Mutating an antibody Fv against Prp

The target is the ribosomal processing cysteine protease Prp: MIQIKVNNYSVEVSGHAGYMPRGSDIVCAGVSALYQTLKESAKELTDGEYKTSSEEGYGRIWPIGEVSDEYKLLVSSFLIGANGIADSYPDYVKVITD

The starting Fv, with heavy (H:) and light (L:) chains each numbered sequentially, is: VH: DVQLQESGPSLVKPSQTLSLTCSVTGDSIAYDENSWIRKFPGNRLEYMGYVEGETDIYYNPSLKSRISITRDTSKNQYYLDLNSVTTEDTATYYCANGTITYWGQGTLVTVSA VL: DIVLTQSPATLSVTPGNSVSLSCRASQSVGFLLHWYQQKSHESPRLLIKAASFLRSGIPSRFSGSGSGTDFTLSINSVETEDFGMYFCQQRTGSTITFGGGTKLEIK

Modelled complex:
Amino acid sequence: MIQIKVNNYSVEVSGHAGYMPRGSDIVCAGVSALYQTLKESAKELTDGEYKTSSEEGYGRIWPIGEVSDEYKLLVSSFLIGANGIADSYPDYVKVITD
Amino acid sequence: DVQLQESGPSLVKPSQTLSLTCSVTGDSIAYDENSWIRKFPGNRLEYMGYVEGETDIYYNPSLKSRISITRDTSKNQYYLDLNSVTTEDTATYYCANGTITYWGQGTLVTVSA
Amino acid sequence: DIVLTQSPATLSVTPGNSVSLSCRASQSVGFLLHWYQQKSHESPRLLIKAASFLRSGIPSRFSGSGSGTDFTLSINSVETEDFGMYFCQQRTGSTITFGGGTKLEIK
């Protein structure tokens, strides 16, 4: 199962869906595309500072200091996509927000 | 405040390995992009590569397999190794952090017999 | 690789006049072009992200425009602290390159 945790504009993705074998898992590919887009867009398109952590089966991005409206929009866009995947694949993806 | 400081030899002989250290204070390298950039005589900048986390690594194709960027998060340091250097590798070497936002002051490395 | 060509190589200007610096990419980089300033004996300083986003703390006399292959950095009413080198930089996918630079100097 993939867990997507969003708290104070910190976004964390962990685990594996287990929907299909590795390399062919469209659920993993979809969540990874959303997360990587958020991470790279935050760095390239906003004036904020961010920390990241990347490991096999784990990714996290969080803002340092003041959170810009641009970054809030990127996180909202990510959540729209993540909720859509979780709705379509509820046994494989869970979104947790505080 | 984040500060980066390059250290290593100022003179290296051709065919040897150039090894540099970037020491970082004021923030952890574990959660950031750790990169090397060099400036040639004549002001041309070349991006050499970065490492971010355990899985996100980029090396400039022009450096092919000669380059290695590694890190030691316990020392808050990261490293450049450039193998088989020639006089064309003479440059000022910078370490940089973030999305190329924080830069060290640079260290001149001369490759000469 | 994507080649960034900056022109002119050197630009001499009297303080108070306005200037424009060009960066041309060998293939489209969309909006993902960044501008740096490097003064003598200093490290480079990021001015503009993504063609036109002025960084916090950078004077409003600086502006950027363009997309695709043609980009411009403009300085309205050049001040004496603006002299130095200006570089464009792109990051398309994993490929990262810098332009050759423009030297802005006092006339």

Every structure and effect reported here is computed, not measured.

In the first round, H:E52->K/H:E54->K/H:T55->R/L:S56->Y is predicted to weaken binding, and the starting design remains the parent. The variant cannot be placed reliably. In the parent, H:E52 forms salt bridges with the target's K39 and K43, so a lysine here would probably be repelled, though four simultaneous changes leave the cause open.

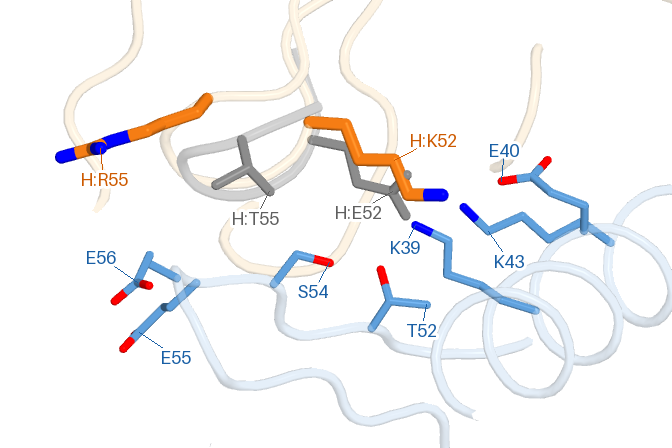
H:E52->K and H:T55->R, laid onto the parent's pose near K39, E40, K43 and T52, with old side chains gray, new ones orange and target residues blue. Dashes in these pictures mark polar contacts in a single prediction; the description keeps to bonds found in a majority of the models.

Once H:A30->H/L:K49->T/L:S56->K/L:R91->Y is introduced, the Fv becomes a weaker binder in the prediction, with an uncertain pose. The parent's framework residue L:K49 hydrogen-bonds to the backbone of K43 and T46 and lies against E44. Threonine is probably too short to do the same.

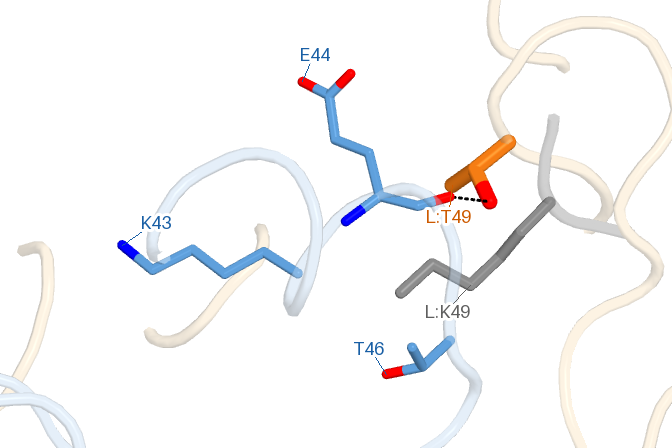
L:K49->T beside K43, E44 and T46.

The model estimates that L:F53->K boosts binding greatly. The phenylalanine in CDR-L2 only grazes L45, whereas the lysine forms a salt bridge with E70, apparently putting an underused position to work. Elsewhere, H:D56 gains a hydrogen bond to S54 and L:H34 settles against E44. This becomes the parent.

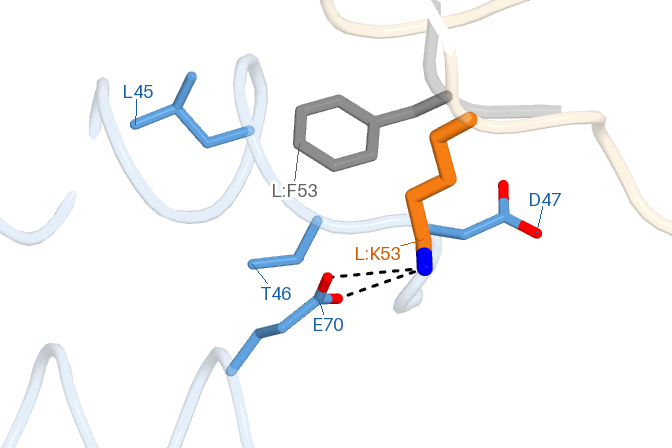
L:F53->K with L45, T46, D47 and E70.

When H:A30->L/L:L32->N/L:K49->D/L:S56->K is applied, contact with the target should weaken sharply. No dependable pose emerges. L:L32 had rested on L45, and asparagine is a poorer hydrophobic partner. Aspartate at L:49 would also bring negative charge up to E44. Either could contribute.

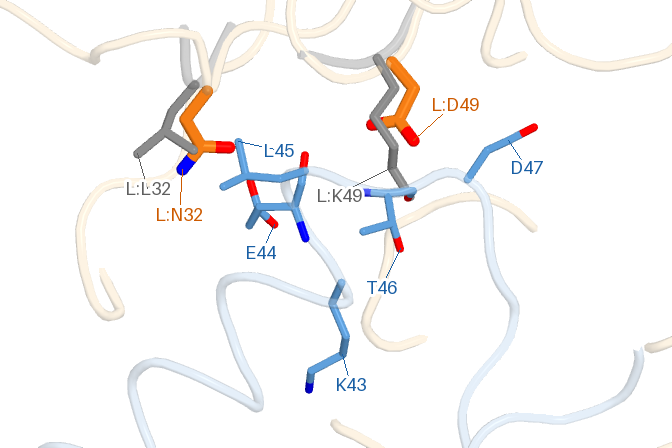
L:K49->D and L:L32->N, laid onto the parent's pose near K43, E44, L45 and T46.

L:R91->N has essentially no predicted effect on binding and is not kept. The CDR-L3 arginine bridges to E40 and leans on E44. Asparagine gives up the bridge but stays against E44 and hydrogen-bonds to it, which looks like an even trade.

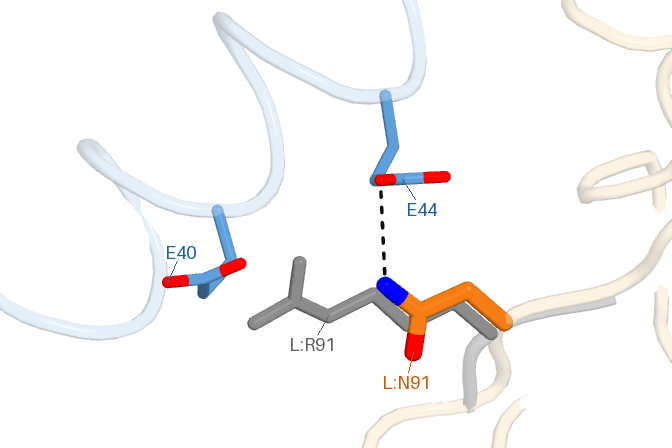
L:R91->N with E40 and E44.

With H:Y31->W/H:G53->Y/L:L32->I/L:L54->F, the Fv is expected to become a much weaker binder, and its placement is unresolved. H:Y31 in CDR-H1 normally nestles among K51, T52, S53 and W62 and pairs backbone to backbone with T52. Larger rings there and at H:53, next to S54, may crowd this strand.

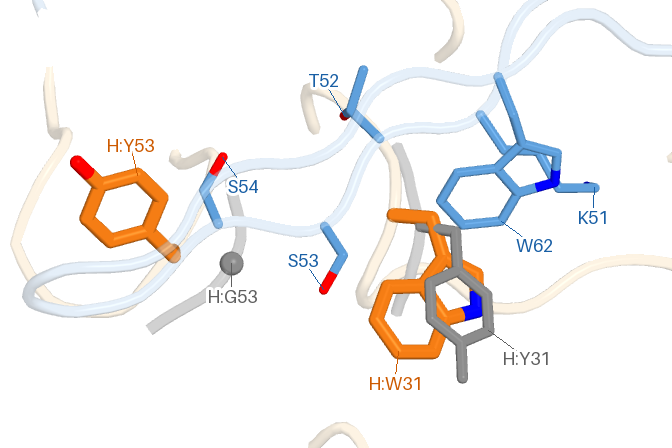
H:Y31->W and H:G53->Y against K51 through S54 and W62.

The model estimates that L:G93->I leaves binding about unchanged. Neither residue makes lasting contact with the target from this CDR-L3 position, so the parent stays.

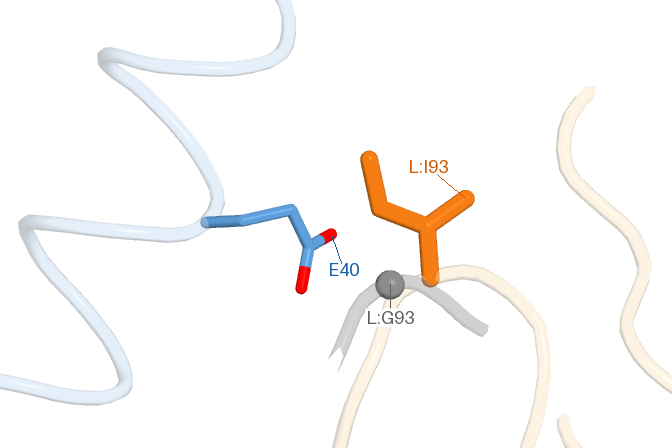
L:G93->I shown with E40.

When H:T101->R is applied, contact with the target should strengthen. The CDR-H3 threonine has no stable partner, but arginine reaches a target loop, forming a salt bridge with D47 and hydrogen bonds to the backbone of D47 and G48. Its length and several donor groups seem well suited to this acidic turn. The mutation is carried forward.

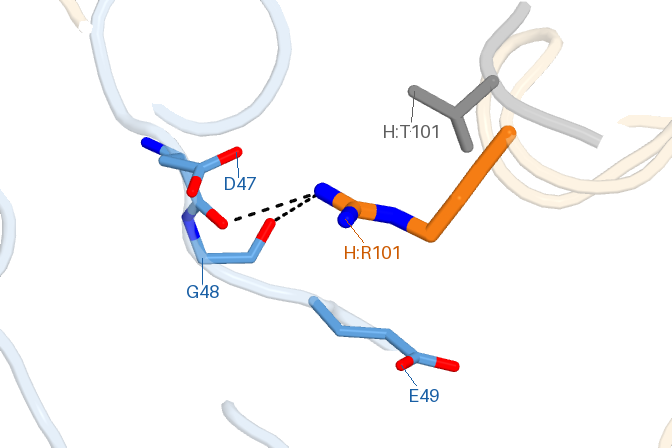
H:T101->R with D47, G48 and E49.

L:R91->G is predicted to weaken binding. In the current parent, the arginine bridges to both E40 and E44, despite lying near K43. Glycine scarcely reaches E44 and, unlike asparagine, offers nothing in exchange.

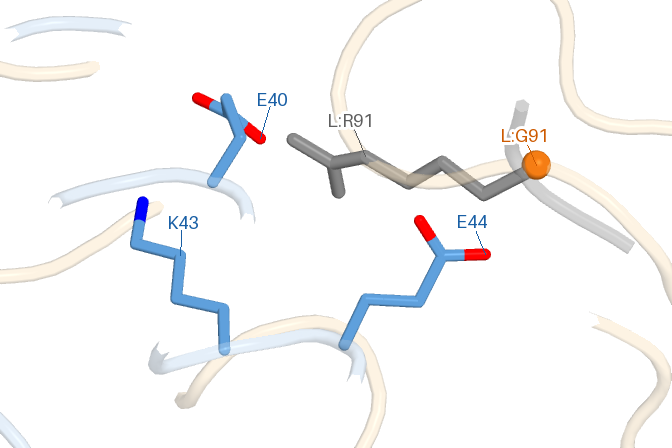
L:R91->G with E40, K43 and E44.

Once H:D56->K is introduced, the modelled Fv becomes a weaker binder. The CDR-H2 aspartate pairs with K39 and hydrogen-bonds to S54. Lysine loses both and finds a salt bridge with E40, but sits close to the like-charged K39. Of those two neighbors, K39 seems to be the one to complement from here.

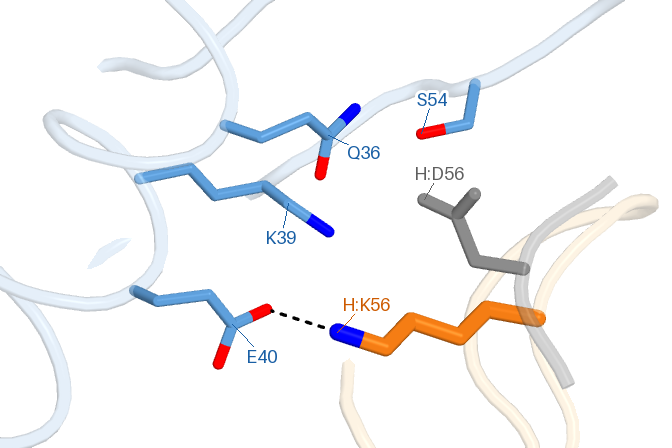
H:D56->K with Q36, K39, E40 and S54.

The model estimates that L:L32->V makes little difference to binding. The smaller CDR-L1 side chain rests on E44 instead of L45, apparently a comparable contact, and the parent is retained.

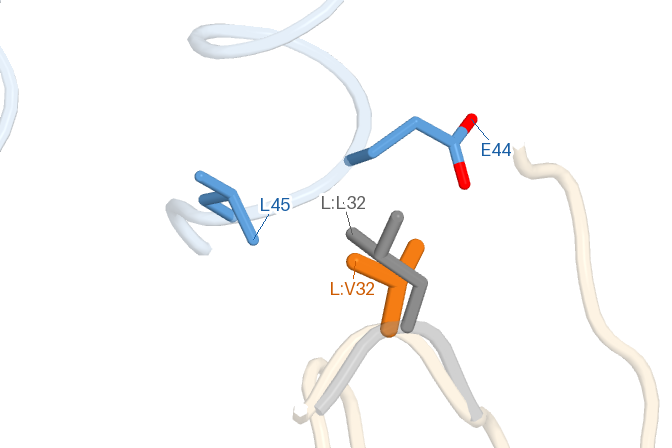
L:L32->V with E44 and L45.

When H:Y31->L/H:E52->A/H:D56->T/L:R91->S is applied, contact should weaken severely. The model finds no convincing pose. The set removes the ring lying on the target's strand, two acids paired with K39 and the arginine serving E40 and E44, so the loss cannot be assigned to any one.

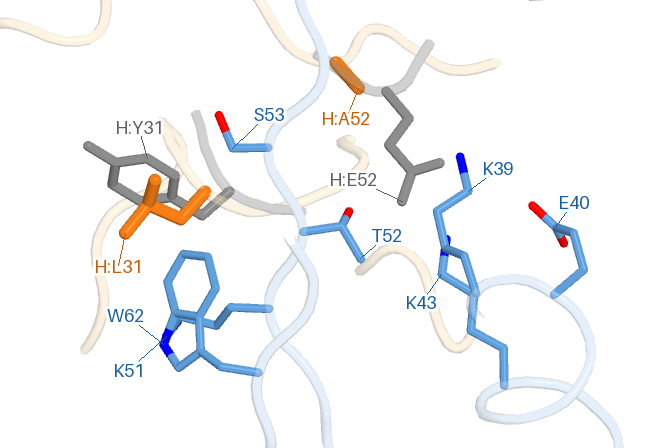
H:Y31->L and H:E52->A with K39, K43, K51, T52 and W62.

H:Y31->H/H:R101->Y/L:H34->N/L:L54->Y weakens predicted binding. Histidine at H:31 keeps most of the tyrosine's contacts and adds a hydrogen bond to S53. However, H:Y101 lets go of the D47 loop, and L:N34 loses the histidine's hydrogen bond to E44. Those losses are the likelier explanation, though neither is isolated.

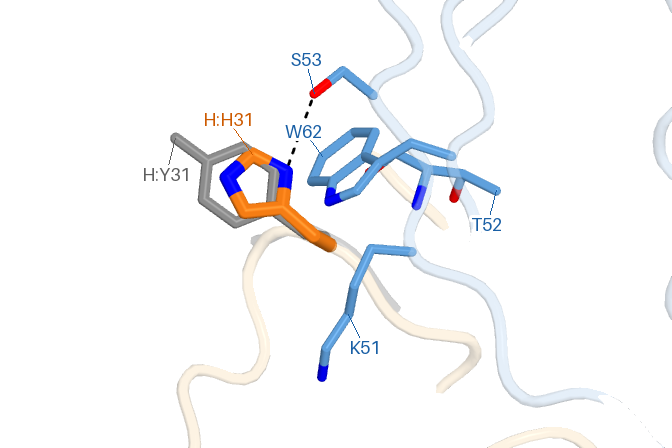
H:Y31->H with K51, T52, S53 and W62.

With L:R55->H, the Fv is expected to be neither a tighter nor a weaker binder, and the parent stands. The CDR-L2 arginine only brushes D47, while histidine lies against it and makes a hydrogen bond. H:T55 meanwhile loses its hydrogen bond to S54, which may offset the gain.

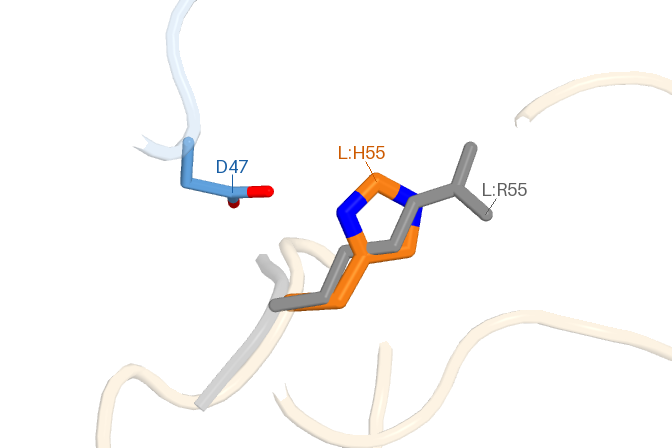
L:R55->H beside D47.

The model estimates that L:R91->Q diminishes binding. Glutamine makes only glancing contact with E40 and E44, and L:K49 comes away from E44. Although just one methylene longer than asparagine, it does not reproduce that residue's hydrogen bond. The position appears to need a well-placed polar contact, with or without a charge.

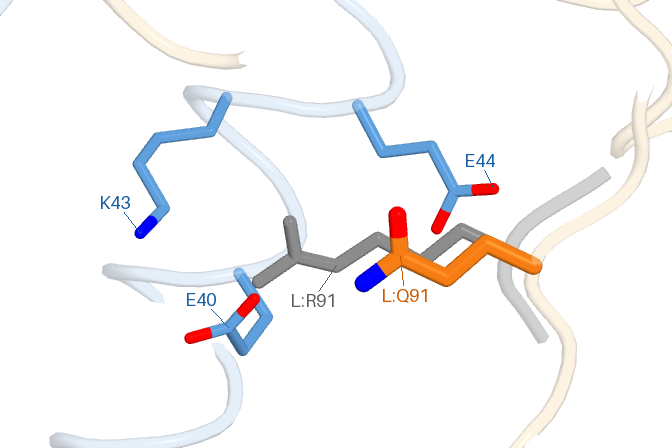
L:R91->Q with E40, K43 and E44.

When H:D56->L/H:Y102->S/L:L32->W/L:L54->I is applied, contact should weaken greatly. Leucine at H:56 touches S54 but forfeits the hydrogen bond and the K39 salt bridge. Serine at H:102 loses the tyrosine's packing and hydrogen bond with E49, and H:R101 loses its hydrogen bond to the D47 backbone. L:W32 still meets L45, so the lost polar contacts are the more plausible cause.

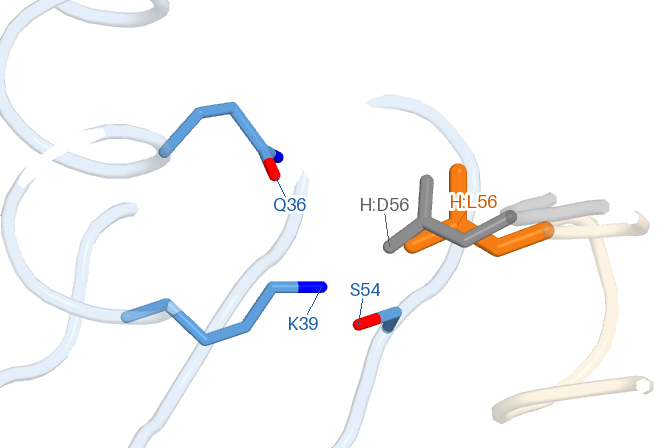
H:D56->L with Q36, K39 and S54.

H:G53->S/L:L32->V/L:R55->H/L:R91->N is predicted to improve binding and is kept. L:V32 and L:N91 both lie against E44, with the asparagine hydrogen-bonding to it. L:H55 hydrogen-bonds to D47, which L:K49 now also touches. H:S53, like the glycine, only skims S54, and H:E54 loses its backbone hydrogen bond there. Each light-chain mutation was about neutral alone and the serine was never tried alone, so the contacts do not settle where the gain comes from.

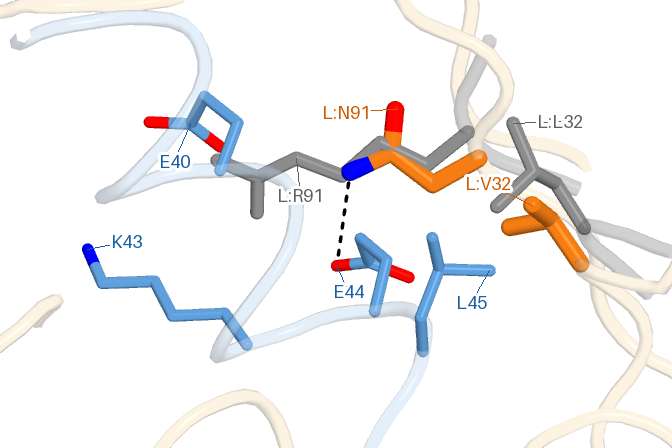
L:R91->N and L:L32->V with E40, K43, E44 and L45.

This last variant is the best of the run, with a confidently modelled interface and much stronger predicted binding than the start. It carries H:G53->S/H:T101->R/L:L32->V/L:F53->K/L:R55->H/L:R91->N, and its sequence is: VH: DVQLQESGPSLVKPSQTLSLTCSVTGDSIAYDENSWIRKFPGNRLEYMGYVESETDIYYNPSLKSRISITRDTSKNQYYLDLNSVTTEDTATYYCANGTIRYWGQGTLVTVSA VL: DIVLTQSPATLSVTPGNSVSLSCRASQSVGFVLHWYQQKSHESPRLLIKAASKLHSGIPSRFSGSGSGTDFTLSINSVETEDFGMYFCQQNTGSTITFGGGTKLEIK

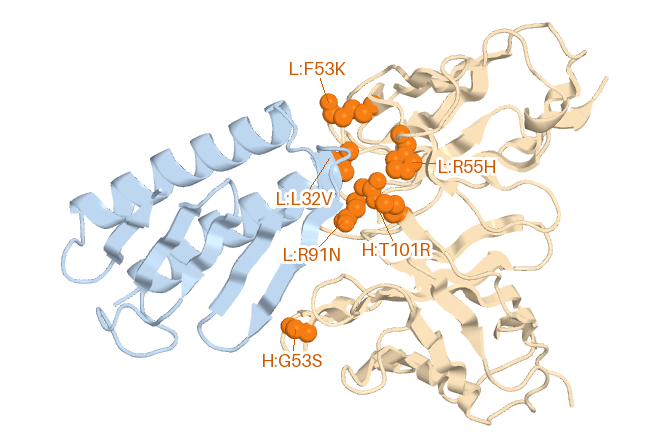
The final complex, with the target pale blue, the binder pale orange and side chains that differ from the start as orange spheres.

For this target, the predictions favor matching charge patch by patch. The best-supported gains come from long basic side chains at previously underused positions: lysine at L:53 for E70, and arginine at H:101 for D47 and the adjoining backbone. The target's lysines call for acids, with H:E52 and H:D56 facing K39, H:E52 and H:E33 facing K43, and H:D27 and H:D32 facing K51.

The modelled interface also rests on a ring at H:31 against K51 through S53 and W62, and on H:Y102 at E49. Around E44 it favors hydrogen-bond donors that reach their partners: L:H34, L:K49, and asparagine or arginine at L:91. Leucine or valine serves at L:32, and histidine at L:55 suits D47, though without a gain on its own.

The predictions argue against lysine at H:56 and against glycine or glutamine at L:91. Replacing H:E52, L:K49 or H:Y31 also looks risky, though that evidence comes only from combined mutations.